The starting design, a 68-residue helical minibinder, lay with its second helix against the target, a MerR-family DNA-binding transcriptional regulator from Gammaproteobacteria. All structures and binding effects described here were predicted by computation, with no experimental measurements behind them.

Target sequence, possibly one domain of the protein: MYRISELAAKVGLSRSTLLYYEKMGLISSRRQANGYRAYSDQDLQQLKLLQQLQAGGLTLRECQACLETRIDRTLLLERLQTLEQEITEKQQSRDLLASMLGMASMRGGTRHWKARHRERT

Starting binder sequence: SEEDRIERLLDRHGPDARRQYNILYLAELFARAEARRASGAEREDALRRAESNLRRQIELVRELEAAE

Folding the sequences together gives this model.
């Protein structure tokens, strides 16, 4: 069992965020005799899954639906494909900007930029 | 389909059964995604976790069917 501060630390969220999630029913606590909230290992696993779904671009409400309703695998795969296309487009934009600055790519651009600047002194 | 059969079973057993099943299903899906991005021992560990979660899905379905 975890106290709210322990749970928050394990998932990298604030106490206020966890209280909001509890209000939405995404996690549940039980009260100990001293009145403090206690959370289970299942709550920790559910929060980690929630974070993974949000990283995939789902809203908090959509994440809740994934746990409580039929999962549509096709919809998740389409969202993944959309994200992959957006990443590719962003990488192309990054590469254009690096090129304008005289850098070859993210992997080599910093070294090339530094060599050019050192020569000016 | 087997998926439709499982969905009807979960509907009959209510939201707690569905939540338990969905947690195992999503955990398997994420473990397989980890395996796709890994190699060597890390890949094998992720695949073992995926298989463990799949076995637990099958066990849950069998337990729900037996309770009917």
């Amino acid at each position: 069992m975890y106290r709210i501060s322990e749970l928050a630390a394990k998932v990298g969220l604030s106490r206020s965020t966890l209280l909001y999630y509890e209000k939405m029913g995404l996690i549940s606590s039980r009260r100990q005799a001293n009145g403090y909230r206690a959370y289970s290992d299942q709550d920790l696993q559910q929060l980690k899954l929630l974070q993974q779904l949000q990283a995939g671009g789902l809203t908090l409400r959509e994440c809740q639906a994934c746990l409580e309703t039929r999962i549509d695998r096709t919809l998740l795969l389409e969202r993944l494909q959309t994200l992959e296309q957006e990443i590719t487009e962003k990488q192309q934009s990054r590469d254009l900007l690096a090129s304008m600055l005289g850098m070859a790519s993210m992997r080599g651009g910093t070294r090339h930029w530094k060599a050019r600047h050192r020569e000016r002194t | 389909s087997e998926e439709d059969r499982i969905e009807r079973l979960l509907d009959r057993h209510g939201p707690d059964a569905r939540r338990q099943y969905n947690i195992l299903y999503l955990a398997e899906l994420f473990a397989r995604a980890e395996a796709r991005r890994a190699s060597g021992a890390e890949r094998e560990d992720a695949l073992r976790r995926a298989e463990s979660n799949l076995r637990r899905q099958i066990e849950l379905v069998r337990e729900l069917e037996a309770a009917e």

Along that helix, binder Ile23, Leu26 and Phe30 formed a hydrophobic stripe over target Leu49, Leu53 and Ile71. Binder Asn22 hydrogen-bonded to the target backbone at Cys66, Leu67 and Thr69, while binder Arg18 and Arg19 lay against target Glu68. From the first helix, binder Asp4 formed a salt bridge with target Arg70. Each variant was built on the running best, initially this design, and compared with it.

The first variant combined Glu7Met, Tyr25His and Ala27Met. Glu7 had rested against target Arg70, Tyr25 had contacted target Ile71 and hydrogen-bonded to Arg73, and Ala27 had grazed target Leu49. The modelled interface deteriorated sharply, and the binder could not be placed reliably. Lost charge, a shorter aromatic side chain or added bulk could each have contributed.

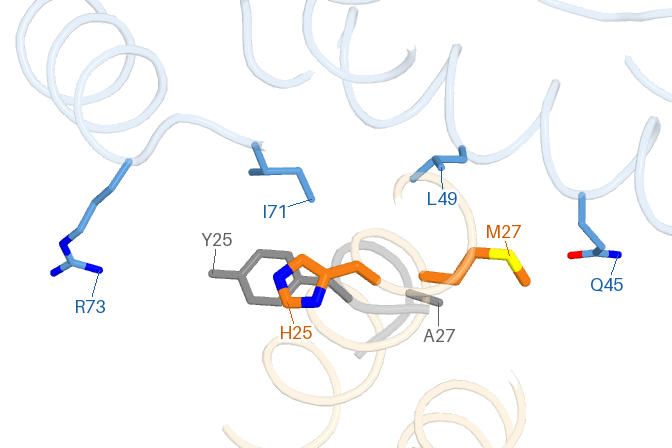
Tyr25His and Ala27Met near target Leu49, Ile71 and Arg73, with old side chains in gray, new ones in orange and target residues in blue. Throughout, dashed lines are the polar contacts of just the one model drawn; a bond that most other predictions lack is treated as absent in the text.

Ile23Met altered a residue that sat against target Leu49. The prediction was essentially unchanged, and the starting design stayed the running best. Methionine kept that contact and reached target Gln46 and Leu67, while binder Arg19 also met Leu67. The site seemed to tolerate another hydrophobic shape, but more contacts did not bring a better result.

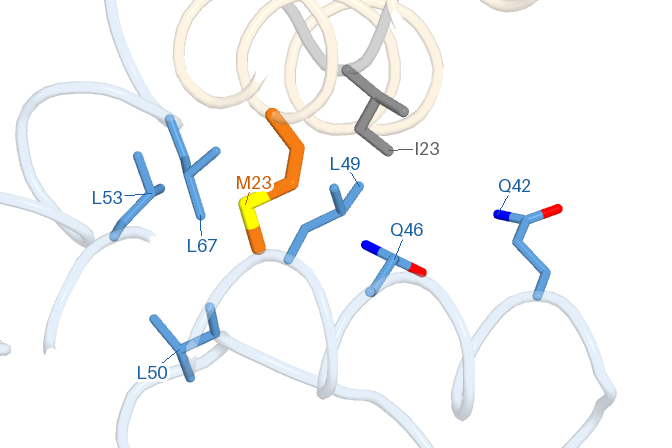
Ile23Met among target Gln46, Leu49 and Leu67.

Glu7Arg came with Leu29Gln. Glu7 lay against target Arg70, whereas Leu29 had no consistent partner. The pair was predicted to destabilize the complex severely, leaving its arrangement uncertain. Placing one arginine beside another may have caused repulsion, although the glutamine's share was unknown.

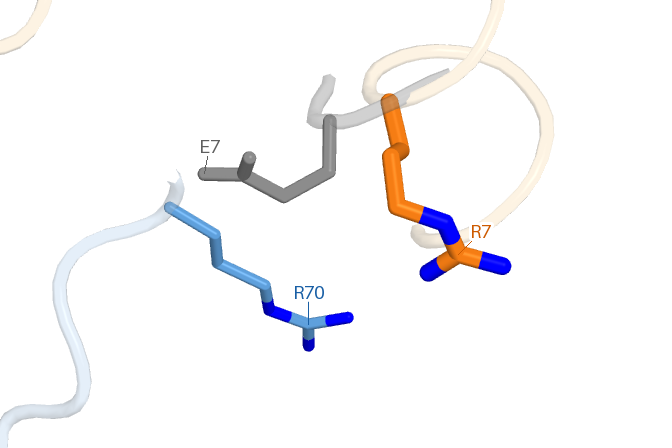
Glu7Arg beside target Arg70, with the variant overlaid on the earlier design's pose.

Glu7Asp, Arg18Leu and Arg19Val were tried together. Glu7 contacted target Arg70, Arg18 lay along target Glu68 and Thr69, and Arg19 formed a salt bridge with Glu68. A large predicted loss followed, with no dependable binding geometry. Aspartate kept the charge at position 7 but shortened its reach, and the two hydrophobic replacements plausibly suited the acidic patch less well than arginines.

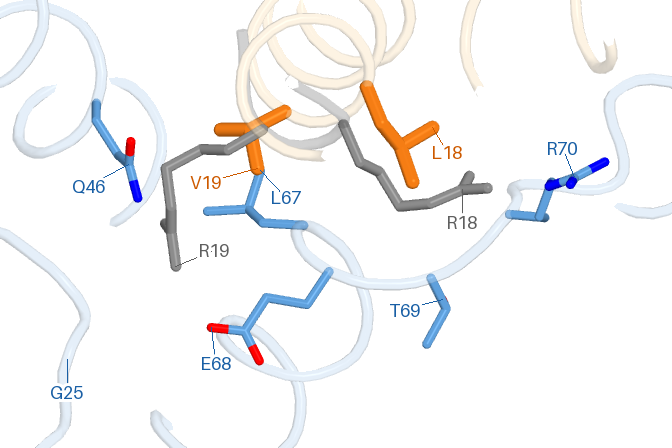
Arg18Leu and Arg19Val near target Leu67, Glu68 and Thr69.

Leu29Glu, on its own, put an acid at a position that had no regular contact with the target. The modelled interface deteriorated, and the binder's placement became doubtful. Since leucine had no evident interaction to lose, the contacts did not explain this result.

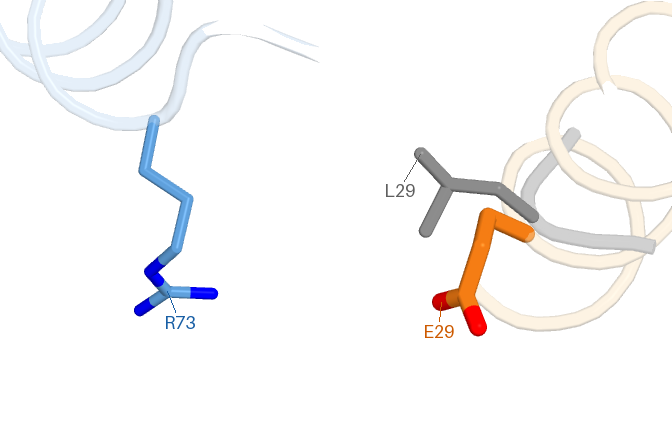
Leu29Glu and target Arg73.

The next variant paired Tyr25Phe with Leu26Gln. Both original residues touched target Ile71; Tyr25 also hydrogen-bonded to target Arg73, and binder Leu26 met target Leu49. The predicted loss was large, and no trustworthy complex emerged. Phenylalanine lacks the hydroxyl for that hydrogen bond, and glutamine put a polar amide into a hydrophobic patch, so either could have been costly.

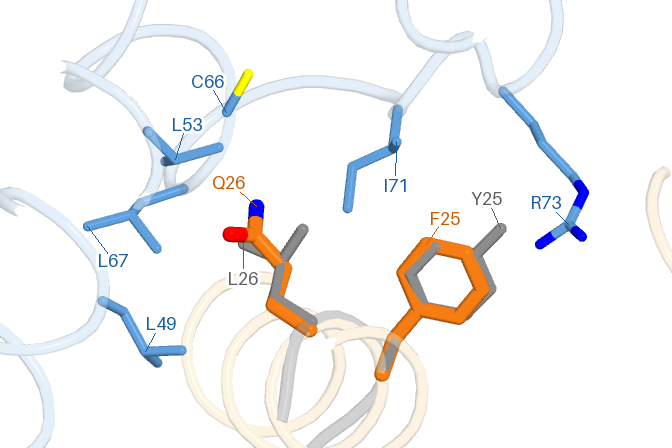
Tyr25Phe and Leu26Gln near target Leu49, Ile71 and Arg73, with the variant overlaid on the earlier pose.

Gln20Trp, Leu29Glu and Ala38Ser changed three residues that made no sustained contact with the target. Together they were predicted to stabilize the complex, and this variant became the running best. The binder settled into a different position, with Trp20 against target Gln42 and Gln46, while Glu29 and Ser38 remained unpartnered. Binder Asp16 gained a hydrogen bond to target Ser28, and binder Arg19 traded its Glu68 salt bridge for contacts with target Leu26, including a backbone hydrogen bond. Binder Asn22 lost its bond to target Leu67, and binder Phe30 left target Gln52.

The broad indole ring was a plausible source of the gain, since it can cover the flat amides and aliphatic stems of glutamines, but it was not tested separately. Notably, Leu29Glu had been unfavorable alone and was now carried forward in different company.

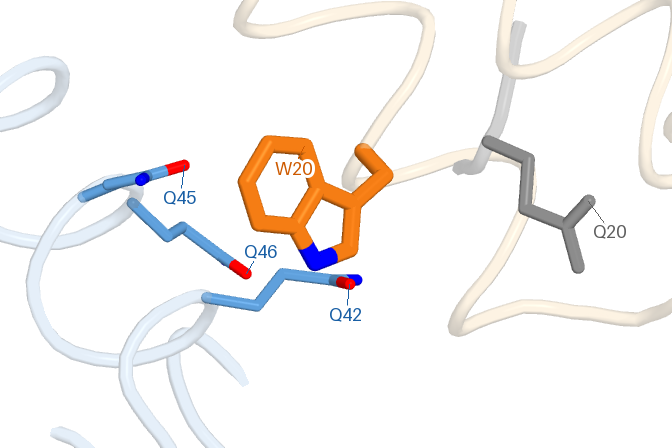
Gln20Trp beside target Gln42, Gln45 and Gln46.

Arg18Thr shortened a side chain that lay along target Glu68 and Thr69. The modelled interface deteriorated badly, and the binder had no well-defined position. This single change suggested that arginine's reach or charge mattered beside the target loop, although threonine's poorer fit to a helix could also have contributed.

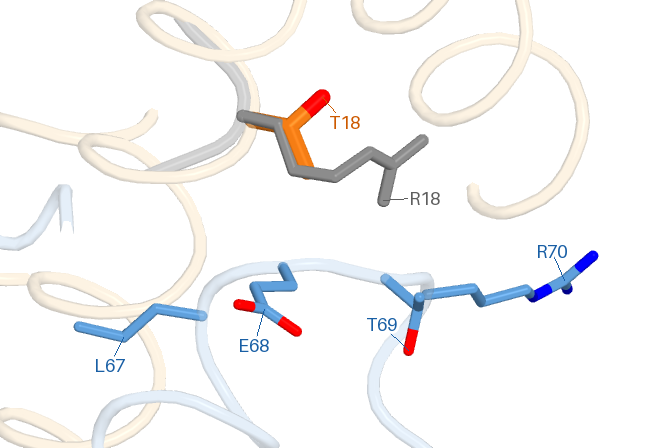
Arg18Thr near target Glu68 and Thr69, with the variant overlaid on the earlier pose.

Trp20His was combined with Ala27Trp. Trp20 covered target Gln42 and Gln46, and Ala27 only brushed target Leu49, Gln52 and Leu53. This was predicted to destabilize the complex greatly, and no reliable arrangement was found. Histidine offered less surface, while tryptophan at position 27 may have crowded the target helix, as methionine might have done earlier.

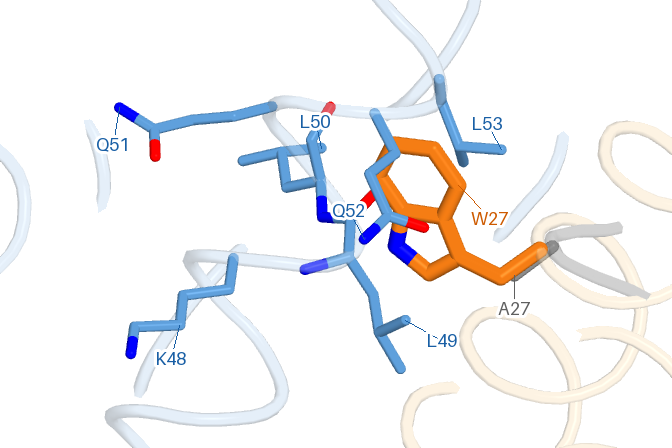
Ala27Trp facing target Leu49, Gln52 and Leu53, with the variant overlaid on the earlier pose.

Glu3Asn and Arg19Gln came next. Glu3 made only glancing contact with target Arg70. Arg19 hydrogen-bonded to target Ser28 and the backbone of target Gly25 and Leu26, and leaned against target Leu26, Ile27 and Leu67. The result was a large predicted loss with an unresolved binding position. Suspicion fell mainly on Arg19Gln, because glutamine is shorter and has fewer hydrogen-bond donors, but the two changes were not separated.

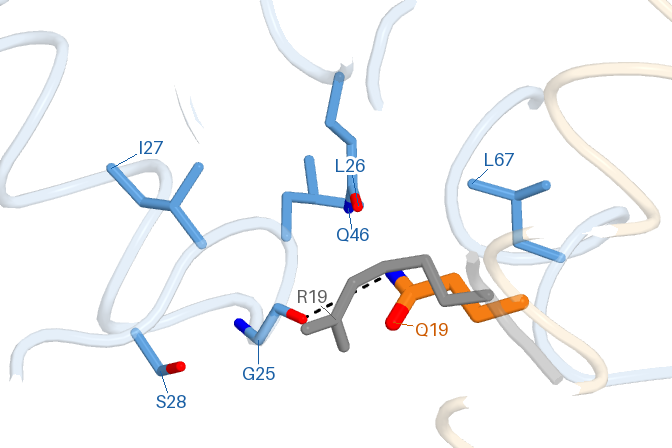
Arg19Gln near target Gly25, Leu26, Ile27 and Ser28.

Trp20Glu replaced the ring lying over target Gln42 and Gln46. The modelled interface deteriorated steeply, leaving the docking uncertain. Glutamate can hydrogen-bond to glutamine, but it covers little surface and is costly to bury. The result supported the idea that the ring had become important in this arrangement.

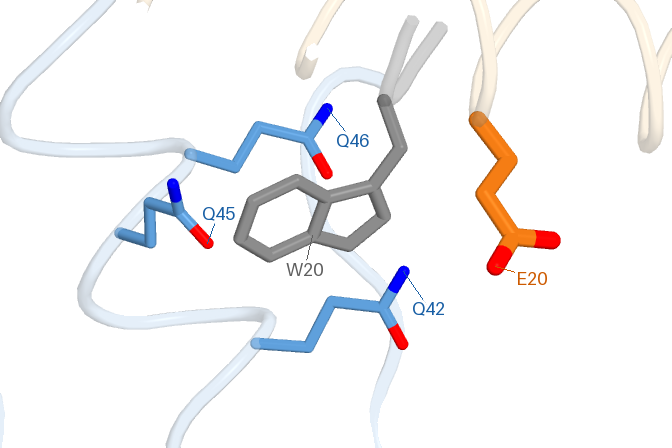
Trp20Glu beside target Gln42, Gln45 and Gln46.

Asn22Ser altered the residue that hydrogen-bonded to the backbone of target Cys66 and Thr69 and nestled against Leu67 and Ile71. This change was predicted to destabilize the complex heavily, and the binder could not be positioned with confidence. An asparagine amide can donate and accept hydrogen bonds across a stretch of backbone; serine was probably too short to span it.

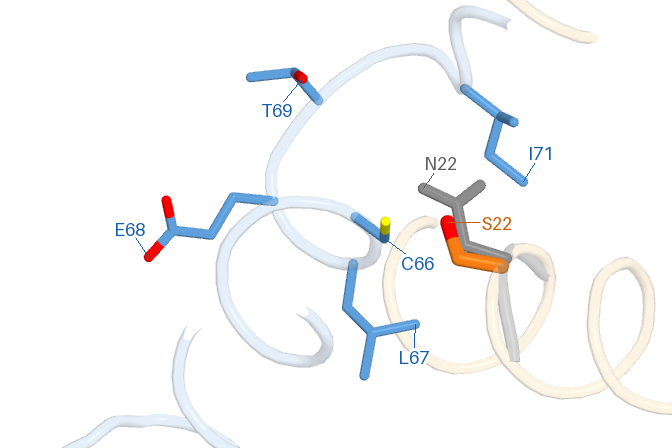
Asn22Ser near target Cys66, Leu67, Thr69 and Ile71, with the variant overlaid on the earlier pose.

Glu7Ser accompanied Asp16Lys. Glu7 rested on target Arg70, and Asp16 hydrogen-bonded to target Ser28. The pair brought a large predicted loss. Ser7 still touched Arg70, but Lys16 sat near the like charge of target Arg30, and binder Arg19 lost its hold on target Leu26 and Ser28. New contacts from binder Arg18 to target Arg70 and from binder Asn22 to the target Leu67 backbone did not compensate. Repulsion may have disturbed the loop contacts, though removing the acid at position 7 could also have hurt.

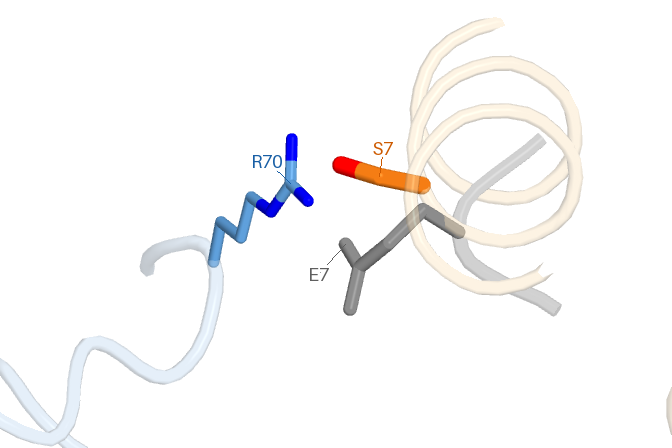
Glu7Ser beside target Arg70.

Glu3Ala and Arg56Lys changed two peripheral residues, which skimmed target Arg70 and Gln45, respectively. The modelled interface improved greatly, making this the running best. Ala3 had no lasting contact, and Lys56 still only grazed Gln45. Elsewhere, binder Tyr25 regained a hydrogen bond to target Arg73, and both it and binder Leu26 met target Leu76. Binder Leu26 let go of target Ile71, and binder Arg19 lost its bond to the target Leu26 backbone. The changed residues' own contacts did not explain the gain, which may have come from a subtle reseating of the second helix.

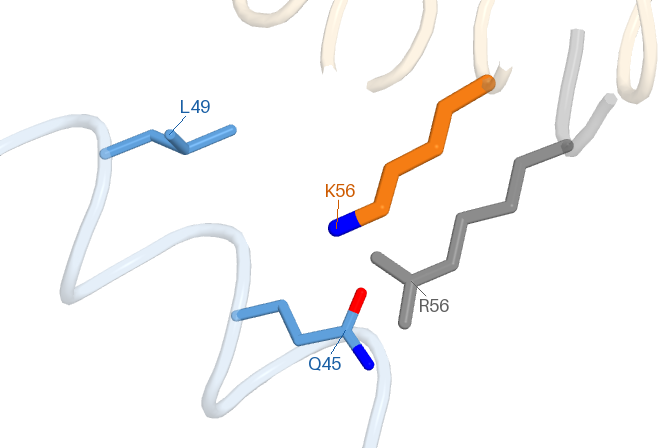
Arg56Lys near target Gln45 and Leu49.

Tyr21Trp, Ile23Pro and Leu26Lys were introduced together. Tyr21 touched target Ile71; Ile23 sat among target Gln46, Leu49, Leu50, Leu53 and Leu67; and binder Leu26 met target Leu53, Cys66 and Leu76. The modelled interface deteriorated drastically. The binder moved, and although Trp21 added target Arg73, Pro23 retained only Leu49 and Leu67, and Lys26 lost Leu76. Binder Trp20 slipped off target Gln45 and Leu49, while the first helix picked up Leu76. A helix-breaking proline and a charge among leucines were both likely liabilities.

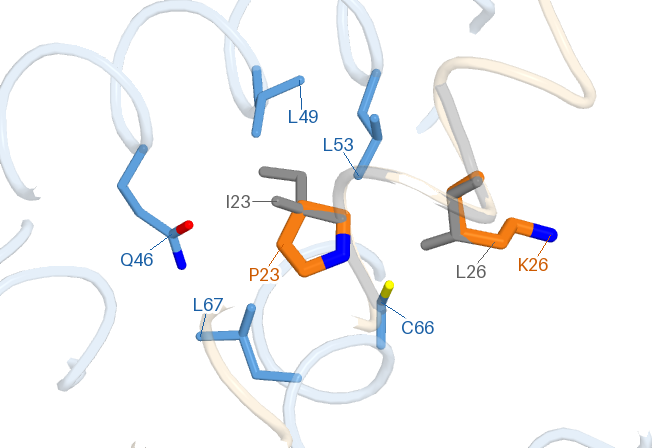
Ile23Pro and Leu26Lys near target Leu49, Leu53, Cys66 and Leu67, with the old binder overlaid on the new pose.

Glu29Asp and Arg37Lys each preserved a charge. In the running best, Glu29 formed a salt bridge with target Arg73 and touched Leu76, while Arg37 formed one with target Glu84 and touched Ile87. A large predicted loss resulted. Neither replacement held on to the target, the binder shifted, and binder Tyr25 lost target Arg73 and Leu76. Charge alone was apparently insufficient: aspartate is shorter than glutamate, and lysine lacks arginine's broad guanidinium group.

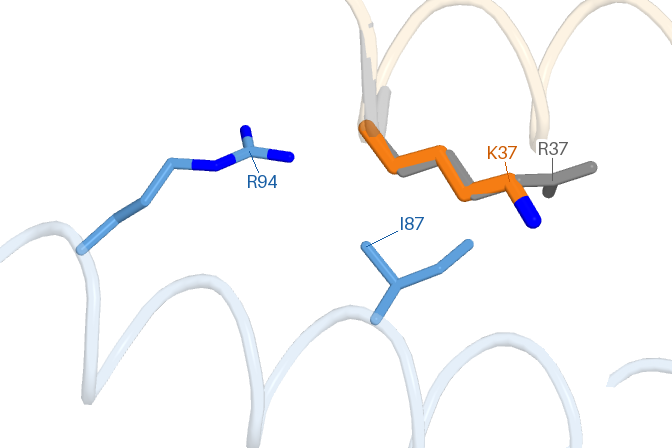
Arg37Lys near target Ile87 and Arg94, with the old binder overlaid on the new pose.

Glu7Ser returned, this time with Arg8Gln. Glu7 now formed a salt bridge with target Arg70, while Arg8 had no stable partner. The variant was predicted to destabilize the complex strongly. Ser7 touched Arg70 without the salt bridge, and Gln8 stayed unengaged. As the binder moved, its Asn22 gained a bond to the target Leu67 backbone, but its Arg18, Tyr25 and Phe30 lost target Thr69, Leu76 and Leu83, respectively. The glutamate may have helped hold the whole binder in register, although it was never changed alone.

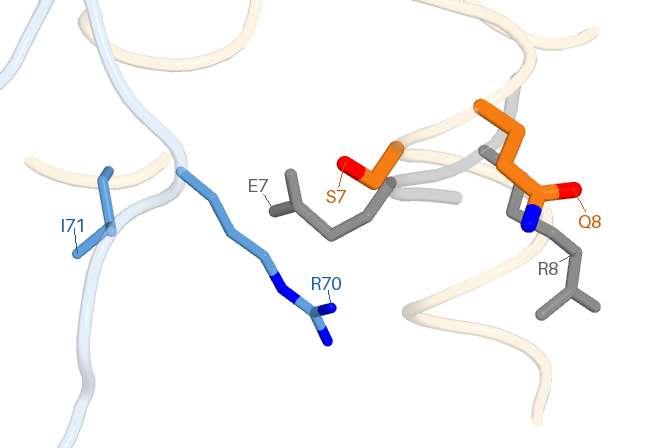
Glu7Ser and Arg8Gln near target Arg70 and Ile71.

Arg19Asn shortened the side chain that hydrogen-bonded to target Ser28 and the Gly25 backbone and lay against target Leu26 and Leu67. The predicted loss was severe, with no credible placement of the binder. This change isolated position 19 and agreed with the variants carrying valine or glutamine there. Arginine probably supplied both a long stem for packing and a tip that reached the loop.

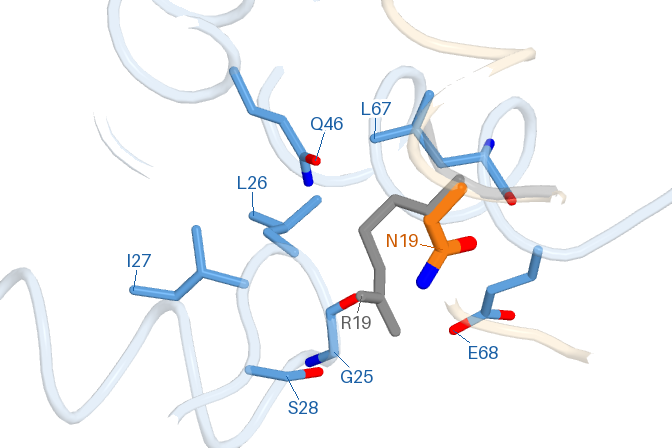
Arg19Asn near target Gly25, Leu26, Ser28 and Leu67, with the variant overlaid on the earlier pose.

Ala17Ser added a hydroxyl to a residue with no persistent target contact. The modelled interface improved, and the variant became the running best. Ser17 did not engage the target either, but binder Arg19 regained target Ile27 and binder Leu26 regained target Ile71. The effect was presumably indirect, and the contacts did not reveal its cause.

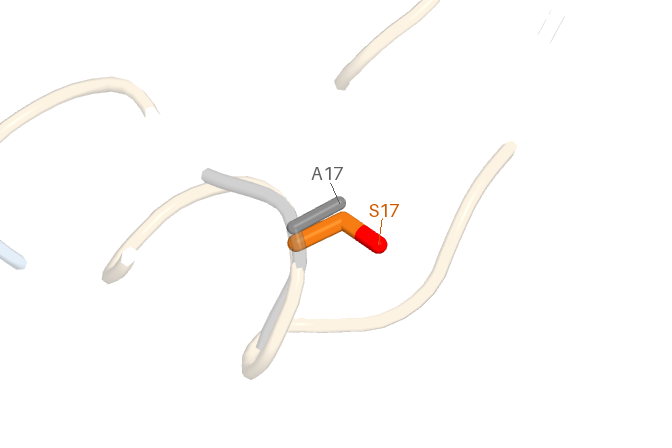
Ala17Ser, with no target residue close enough to be drawn.

That variant was the best overall, carrying Glu3Ala, Ala17Ser, Gln20Trp, Leu29Glu, Ala38Ser and Arg56Lys. Its interface was modelled with confidence and represented a large predicted gain over the start.

Final binder sequence: SEADRIERLLDRHGPDSRRWYNILYLAEEFARAEARRSSGAEREDALRRAESNLRKQIELVRELEAAE

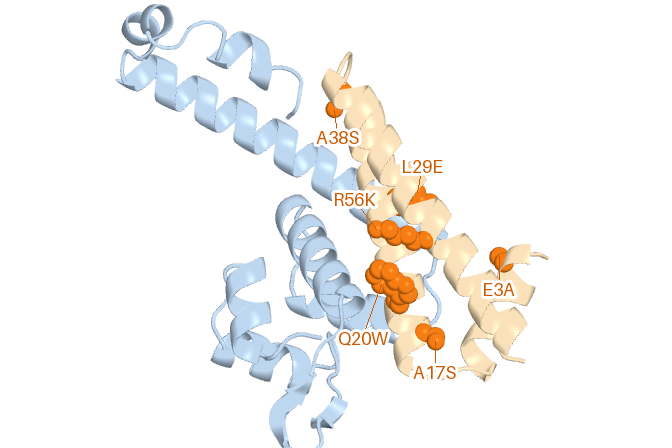
The whole final complex, with the target in pale blue, the binder in pale orange and the side chains that differ from the start as orange spheres.

For this target, the predictions favored a helix with a hydrophobic center and well-matched polar edges. Binder Ile23, Leu26 and Phe30 covered a surface that included target Leu49, Leu53, Leu67, Leu76, Leu80 and Leu83, with a small alanine beside them at position 27. Methionine was tolerated at position 23 in the starting design. A broad ring at position 20 suited target Gln42, Gln45, Gln46 and Leu49.

Around that center, single changes gave the clearest support to binder Trp20, Arg18 by target Thr69, Arg19 at the target's Gly25 to Ser28 loop, and Asn22 against the backbone of target Cys66 and Thr69. Combined changes and contacts suggested keeping binder Tyr25 and Glu29 by target Arg73, acids at binder positions 4 and 7 by target Arg70, binder Asp16 by target Ser28, and binder Arg37 by target Ile87. The predictions disfavored shortening these side chains, even with their charge preserved, and went against variants that put positive charges near target arginines, bulk at position 27, or proline and polar groups in the hydrophobic stripe.